# Reading Sequence Edits at a Protein Interface: A Small Binder on a Thioester Hydrolase

The target is an acyl-CoA thioester hydrolase from Halobacteria, an enzyme class that cuts the thioester bond of acyl-CoA molecules. The binder is a single small protein.

Target sequence: MAEFTTDVQVRFRDLDAYGHVNNAVYVTYIEQARVEYLKSIIGVGIHDLDIVLASLSVDYRQPVTDTESVEVAIDVPDLGDSSVPMEYEIRADDRVVATAESVQVAYDFETRSSKQLPDEWRETISTYHDL

Starting binder: GLHVRSTLDGKEYEIWQDEDDSLRVDELPENYGLRVTLRAEPDPDSERPSFYLKIVKVEVIKYDN

Predicted structure:
């Protein structure tokens, strides 16, 4: 399986009054993993990429505490003409505590419209995930 | 409620939710979870391109184990 994984540190300020990671913070863990993915796979800093997040769906399954190690796994099941769908697993001590899906779109910020995925992005992503 | 400002790729995303909406999975019975769906909406008033992530759906989901 050609999934990308990264570790995420749970911080005390991530916790709500019940000692569990706030639901909003799961979104930041997903963001952090996506940033590391894009840097590792495409090889440029995220601030230099013409890409935007178009949608996100998160299935929250179990709470997370600060005594657990968190890992986020990313898979790319296919590629669109201008879009990169991503599937996520958030794991706390090897338990799947959340799953998610997002769609990123190659985007021209001057024209404010989507554009074709650069050929280089398509090639590197497809090679990594054996598409 | 759920209020997140993302700084992914140097763009800011804001998530807004009604404060009365409970998103606590630990209050659900075992094998139940929450599915939250968000969509990006552009902010036409910004001096730079920016987007909001708006919650468009929240569901209680039962998972078979």
């Amino acid at each position: 399986m050609a999934e990308f994984t990264t570790d995420v540190q749970v911080r005390f300020r991530d916790l709500d009054a019940y000692g569990h990671v706030n639901n909003a913070v799961y979104v930041t863990y997903i963001e952090q993993a996506r940033v590391e993915y894009l840097k590792s796979i495409i090889g440029v800093g995220i601030h230099d990429l013409d890409i935007v997040l178009a949608s996100l769906s998160v299935d929250y399954r179990q709470p997370v505490t600060d005594t657990e190690s968190v890992e986020v796994a990313i898979d790319v099941p296919d590629l669109g003409d201008s879009s990169v769908p991503m599937e996520y697993e958030i794991r706390a001590d090897d338990r799947v505590v959340a799953t998610a899906e997002s769609v990123q779109v190659a985007y021209d910020f001057e024209t404010r419209s989507s554009k074709q995925l650069p050929d280089e992005w398509r090639e590197t992503i497809s090679t990594y995930h054996d598409l | 409620g759920l209020h997140v400002r993302s700084t992914l790729d140097g763009k800011e995303y804001e998530i807004w939710q009604d404060e009365d909406d409970s998103l606590r999975v630990d209050e659900l019975p075992e094998n139940y979870g929450l599915r939250v769906t968000l969509r990006a909406e552009p902010d036409p008033d910004s001096e730079r391109p920016s987007f909001y992530l708006k919650i468009v759906k929240v569901e209680v989901i039962k998972y078979d184990n």

In the starting design, the binder's fourth strand runs beside a strand of the target. The backbones of binder Leu34, Val36, Leu38 and Ala40 hydrogen-bond with those of target Tyr60, Val58, Leu56 and Ala54. Two salt bridges flank this pairing, binder Arg24 with target Asp16 and binder Arg35 with target Asp59. Elsewhere, binder Phe51 rests against target Val52 and Tyr107, and binder Leu53 meets target Leu53.

Both the structures and the outcomes below are computed at the binding interface, not measured. Each design edits the best one so far, called the reference.

1. Predicted affinity class for Leu23Trp + Val25Ile + Arg48Tyr: essentially unaltered, so the reference stays. On strand 3, Leu23 only grazes target Asn23, while Trp23 lies against Asn23 and Tyr60 and adds a backbone hydrogen bond to Asn23. Ile25 trades Val25's contact with target Arg61 for one with Tyr60, keeping Gln62 and Pro63. In a loop, Tyr48 loses a faint touch on target Arg112, and binder Asp26 leaves Pro63. The gains and losses may simply offset each other.

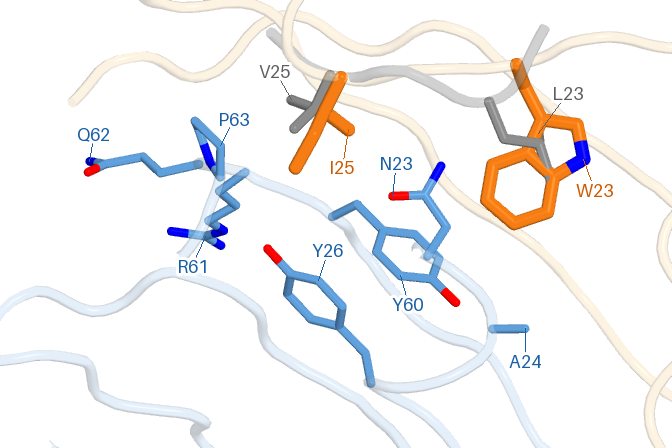
Binder edits Leu23Trp and Val25Ile near target Asn23, Tyr60, Arg61, Gln62 and Pro63, with the old side chains gray, the new ones orange and the target's residues blue. In every panel, a dashed line is a polar contact in that particular model; the text follows the consensus of the predictions, so the two can differ.

2. Evaluated: Val25Ala + Arg35Pro. This binder is predicted to bind far more weakly than the reference, which is kept. In the reference, Val25 on strand 3 touches target Arg61, Gln62 and Pro63, and Arg35 on strand 4 forms a salt bridge with target Asp59. The model cannot place the edited binder reliably, so its new contacts can't be read. Proline carries no charge to answer Asp59, a likely part of the loss, but the two edits are not separated.

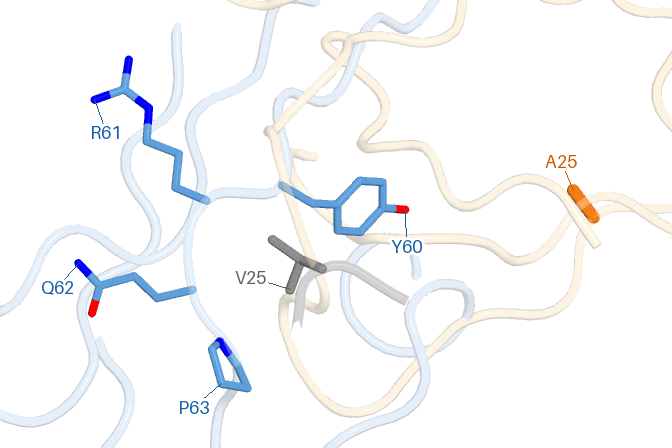
Val25Ala, laid onto the earlier design's pose, near target Tyr60, Arg61, Gln62 and Pro63.

3. Carrying Gly10Ala + Asp26Thr, the binder is, in relation to the reference, predicted to be about unchanged in binding, and the reference stays. Both positions are in loops. Gly10 touches nothing steadily, while Ala10 reaches target His47. Asp26 hydrogen-bonds to target His20 and also touches Pro63; Thr26 keeps only Pro63. Binder Lys11 gains a hydrogen bond to the backbone of target Leu49, which may make up for the one lost at His20.

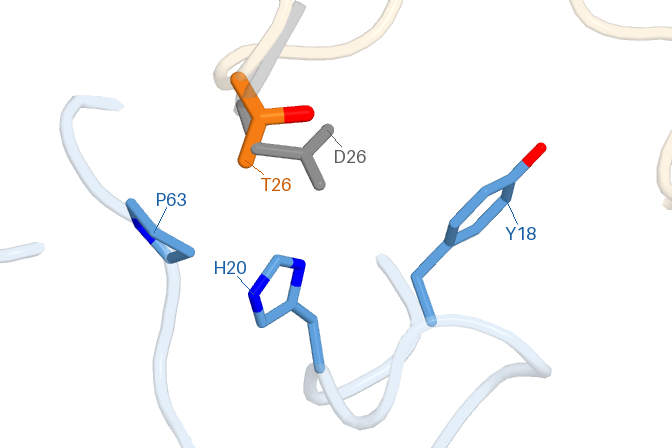
Asp26Thr near target Tyr18, His20 and Pro63.

4. If I had to sum up Leu2Asp + Leu38Met in a word, it'd be better, and by a large predicted margin; this design becomes the reference. In the first loop, Asp2 gives up Leu2's contact with target Ala24. On strand 4, Met38 keeps both the backbone pairing and the side-chain contact with target Leu56. The binder shifts: Arg24 loses target Asp16 and Tyr18, Val25 loses Arg61, and Tyr63 gains a hydrogen bond to the backbone of Arg61. These contacts don't explain so large a gain, nor show which edit matters.

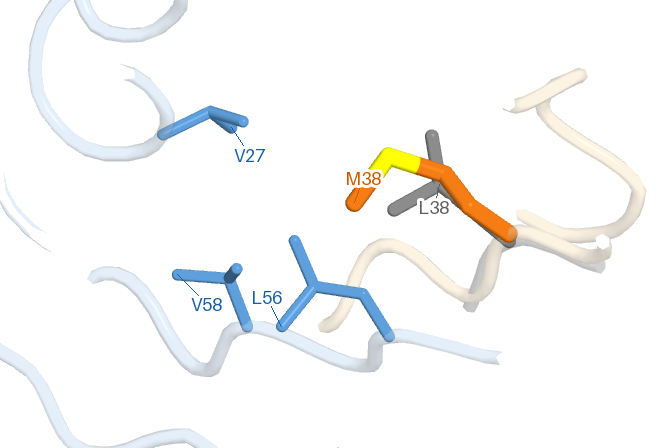
Leu38Met near target Val27, Leu56 and Val58.

5. Where Val36Pro + Pro49Ile is made, this binder's predicted affinity slips a long way, and the reference stays. Val36, mid-strand, pairs with the backbone of target Val58 and touches Tyr60. Pro36 is modelled keeping both and adding a backbone hydrogen bond to Ser57. In its loop, Ile49 moves from target Phe109 to Arg112, and binder Ser22 gains a hydrogen bond to target Asn22. The contacts don't show the cause; proline's rigid ring may strain the strand.

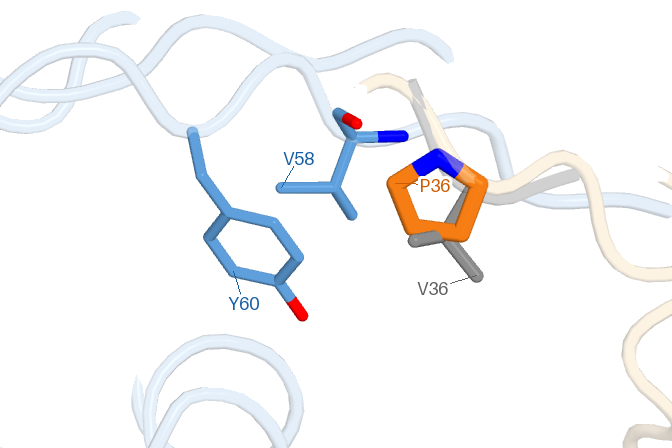
Val36Pro near target Val58 and Tyr60.

6. Predicted affinity class for Arg24Phe + Leu34Lys: severely compromised. The reference is retained. Neither Arg24 nor Phe24 has a steady contact here, and residue 34 keeps its backbone pairing with target Tyr60 either way. But the binder shifts. Leu23 loses its backbone hydrogen bond to target Asn23, and Tyr63 loses Arg61 altogether. New contacts from binder Leu28 and Tyr32 to Asn23 and Tyr60 don't compensate. A charge replacing a greasy side chain at 34 may contribute, though Arg24Phe could too.

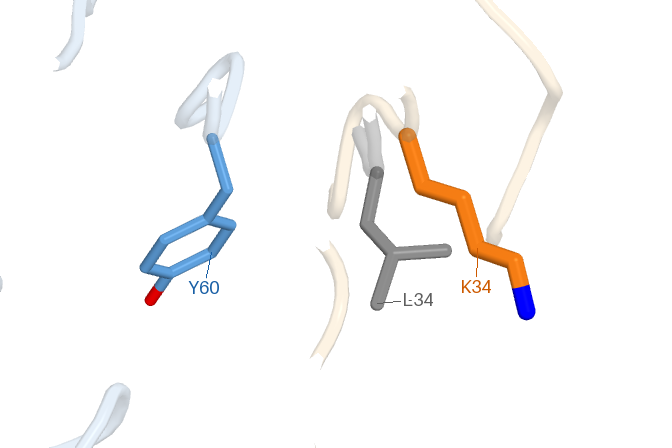
Leu34Lys near target Tyr60.

7. Evaluated: Leu34Arg + Ala40Tyr. This binder is predicted to bind far more weakly than the reference, which remains in place. Arg34 keeps the backbone pairing with target Tyr60. At the other end of the strand, Tyr40 loses Ala40's pairing with target Ala54 and touches Leu53 instead. The binder shifts, Phe51 leaves target Val52 and Tyr107, and binder Glu30 ends up near Asp16, like charge facing like. Tyrosine is probably too bulky where alanine fitted, but Leu34Arg may share the blame.

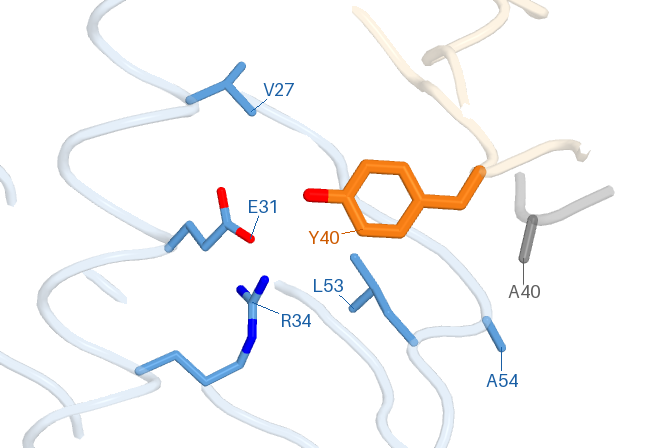
Ala40Tyr near target Val27, Glu31, Arg34, Leu53 and Ala54.

8. Carrying Arg24Glu + Tyr63Glu, the binder is, in relation to the reference, predicted to be badly impaired in binding, and the reference stays. Glu24 only grazes target Asn22. In the loop near the binder's end, Glu63 forms a salt bridge with target Arg61, replacing Tyr63's hydrogen bond to that residue's backbone. The binder shifts, leaving Arg35 near Arg61, positive beside positive. That repulsion may outweigh the new salt bridge; the edits can't be told apart.

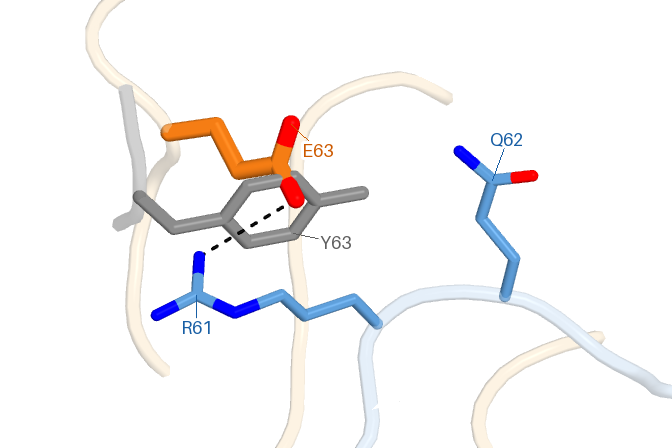
Tyr63Glu near target Arg61 and Gln62.

9. If I had to sum up Leu23Ile + Ile61Gln in a word, it'd be worse, and much worse by prediction; the reference is unchanged. Residue 23 keeps its backbone hydrogen bond to target Asn23, but Ile23 loses the side-chain contact that Leu23 makes there. On strand 5, Ile61 rests against target Asp59, whereas Gln61 touches nothing steadily. Losing both side-chain contacts probably contributes, in shares unknown.

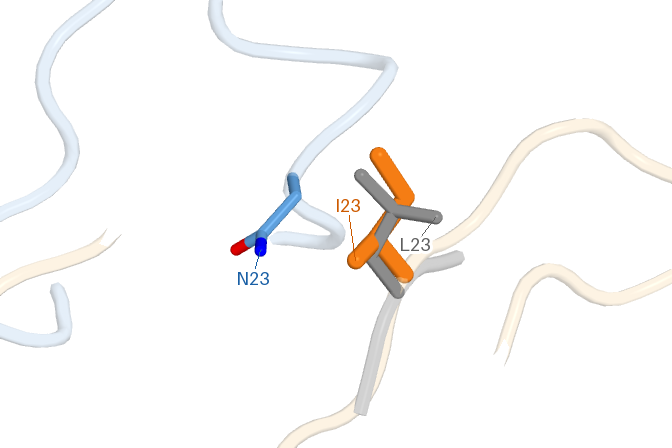
Leu23Ile near target Asn23.

10. Where Asp20Asn + Asp21Thr + Leu23Phe is made, this binder's predicted affinity slips steeply, and the reference stays. Asp20 and Asp21 barely graze target residues 22 to 24, and their replacements lose even that. Phe23 keeps Leu23's contacts with target Asn23 and adds Tyr60. The binder shifts so that Arg24 regains its salt bridge with Asp16, yet Ile61 leaves Asp59 and Tyr63 loses its hydrogen bond to Arg61's backbone. Those last losses fit the decline, but no single edit can be blamed.

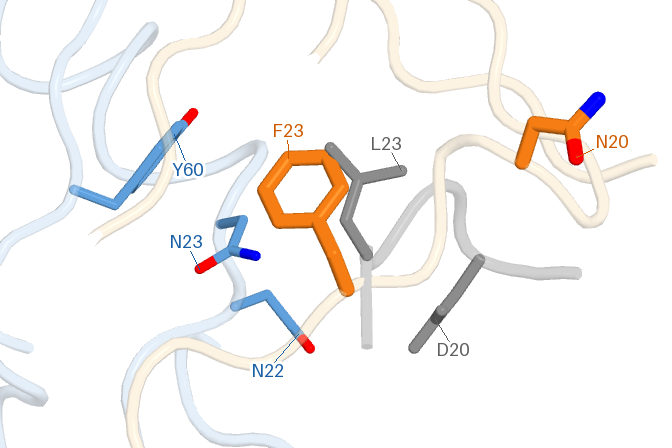
Asp20Asn and Leu23Phe near target Asn22, Asn23 and Tyr60.

11. Predicted affinity class for Pro49Trp + Tyr63Asp: compromised. The reference stays. Trp49 still rests on target Phe109, as Pro49 does. Asp63 makes a salt bridge with target Arg61, but gives up Tyr63's hydrogen bond to the backbone there and its broader contact. Binder Arg35 again sits near Arg61, and Met38 newly touches target Val27. The small acid probably doesn't replace what the larger aromatic ring offers, though Pro49Trp may also matter.

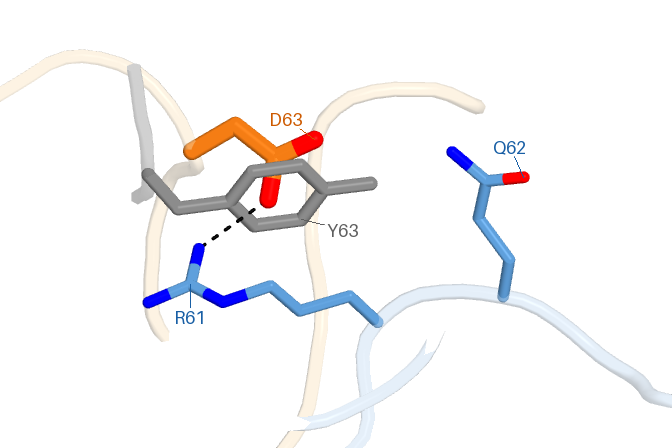
Tyr63Asp near target Arg61 and Gln62.

12. Evaluated: Met38Gln + Arg39Lys + Pro49Phe. This binder is predicted to bind about as strongly as the reference, which is kept. Gln38 holds the backbone pairing with target Leu56 but loses Met38's side-chain contact. Lys39 only skims target Ala54 and Ser55, and Phe49 touches Arg112 as well as Phe109. Elsewhere, Ser22 and Thr37 gain hydrogen bonds to target Asn22 and Ser57, and Arg24 regains its salt bridge with Asp16. These polar gains may offset the greasy contact lost at 38.

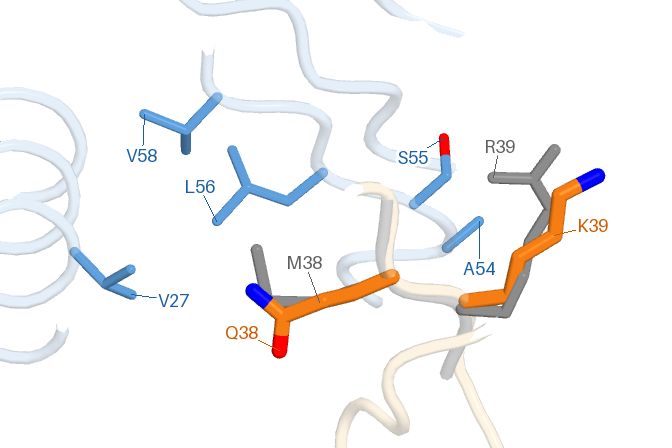
Met38Gln and Arg39Lys near target Val27, Ala54, Ser55, Leu56 and Val58.

13. Carrying Asp21Gly + Pro44Trp, the binder is, in relation to the reference, predicted to be improved in binding, and it becomes the new reference. Gly21 drops a faint touch on target Asn23. In a loop where Pro44 touches nothing steadily, Trp44 lies against target Arg112. Arg24 regains its salt bridge with Asp16 and its contact with Tyr18, and Ser22 hydrogen-bonds to Asn22, while Leu23's backbone bond to Asn23 is lost. A broad aromatic ring beside a positive arginine is a plausible source of gain, but Asp21Gly is not ruled out.

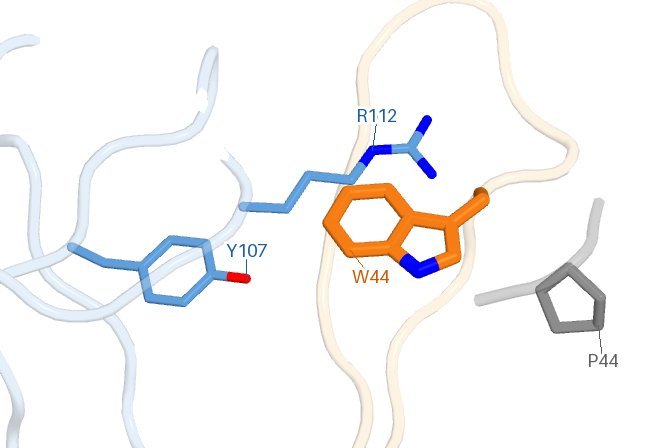
Pro44Trp near target Tyr107 and Arg112, with the old binder laid onto the new pose.

14. If I had to sum up Arg35Lys + Leu53Lys in a word, it'd be worse, by prediction; the reference stays. Lys35 still touches target Asp59 but loses Arg35's salt bridge. On strand 5, binder Leu53 sits against target Leu53 and Leu56. Lys53 gives up Leu56, touches Val27 and makes a salt bridge with Glu31. Placing a charge among greasy side chains probably costs more than that salt bridge returns, though Arg35Lys may contribute.

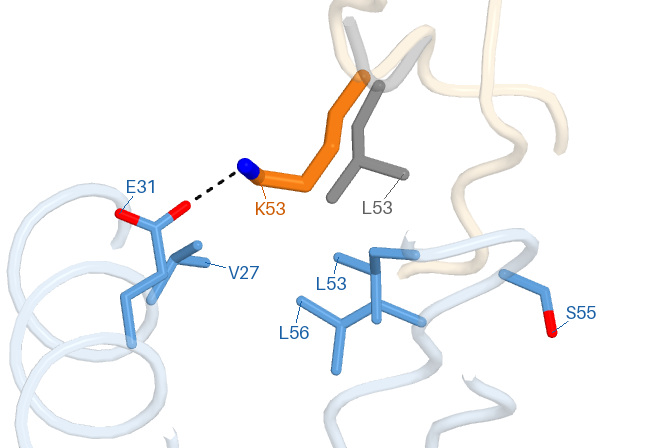
Leu53Lys near target Val27, Glu31, Leu53, Ser55 and Leu56.

15. Where Asp2Leu + Leu34Ile + Arg39Gln is made, this binder's predicted affinity climbs, and the design becomes the reference. Residue 2 has no steady contact before or after. Ile34 keeps the backbone pairing with target Tyr60, and Gln39 skims Ala54 and Ser55 just as Arg39 does. The one recorded gain is Leu23's backbone hydrogen bond to target Asn23. That may help, but the contacts explain little of the improvement and don't single out an edit.

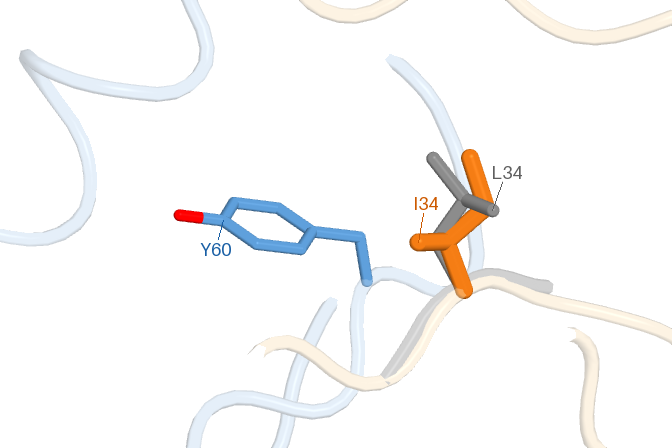
Leu34Ile near target Tyr60.

16. Predicted affinity class for Arg24Tyr + Leu53Phe: compromised. The reference stays. Tyr24 loses both Arg24's salt bridge with target Asp16 and its contact with Tyr18. Phe53 keeps target Leu53 and Leu56 and adds Ser55, but neighbouring Phe51 leaves Phe109. The lost charge pairing is a likely factor, with Leu53Phe possibly adding to it.

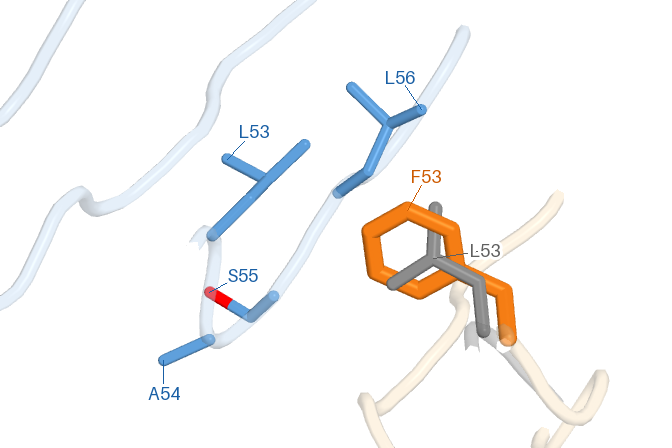
Leu53Phe near target Leu53, Ala54, Ser55 and Leu56.

The overall best is therefore the design carrying Asp2Leu + Leu34Ile + Arg39Gln on top of the earlier gains. It is predicted to bind far better than the starting design, from which it differs by Asp21Gly, Leu34Ile, Leu38Met, Arg39Gln and Pro44Trp; residue 2 is leucine again.

Final binder: GLHVRSTLDGKEYEIWQDEDGSLRVDELPENYGIRVTMQAEPDWDSERPSFYLKIVKVEVIKYDN

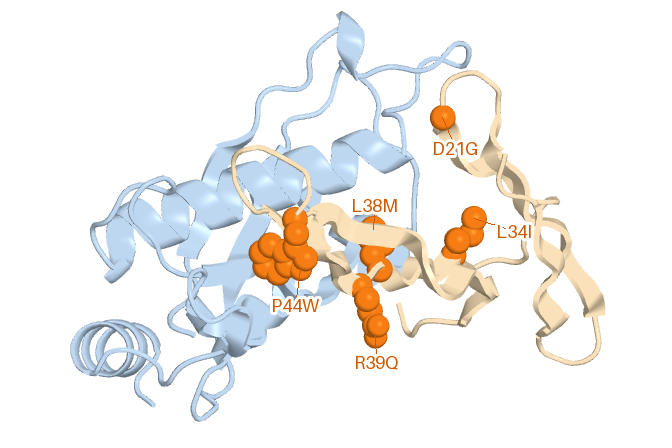
The whole final complex, with the target pale blue, the binder pale orange and the side chains that differ from the start shown as orange spheres.

What does this target want from a binder? The predictions favor a fourth strand that pairs cleanly with target residues 54 to 60. Position 34 suits an uncharged, greasy residue: lysine and arginine there both appear in much weaker designs. Valine serves at 36, where proline is best avoided, and a small alanine at 40. Position 38 is more forgiving, since glutamine holds level with methionine in combination.

Around that strand, charge should match charge. Arginine suits 35, facing target Asp59, and 24, near Asp16; every replacement tried at either position sits in a weaker design, always with another edit. Leucine looks best at 53, against target Leu53 and Leu56, and tyrosine at 63, beside Arg61, where acids fare worse despite their salt bridges. Leucine is also a sound choice at 23, though tryptophan was tolerated in one combination, and isoleucine at 61 keeps contact with Asp59.

At the edge, tryptophan at 44 offers a broad surface to target Tyr107 and Arg112. Positions 2 and 39 seem tolerant. Because the edits were always made together, these remain leanings to test one at a time.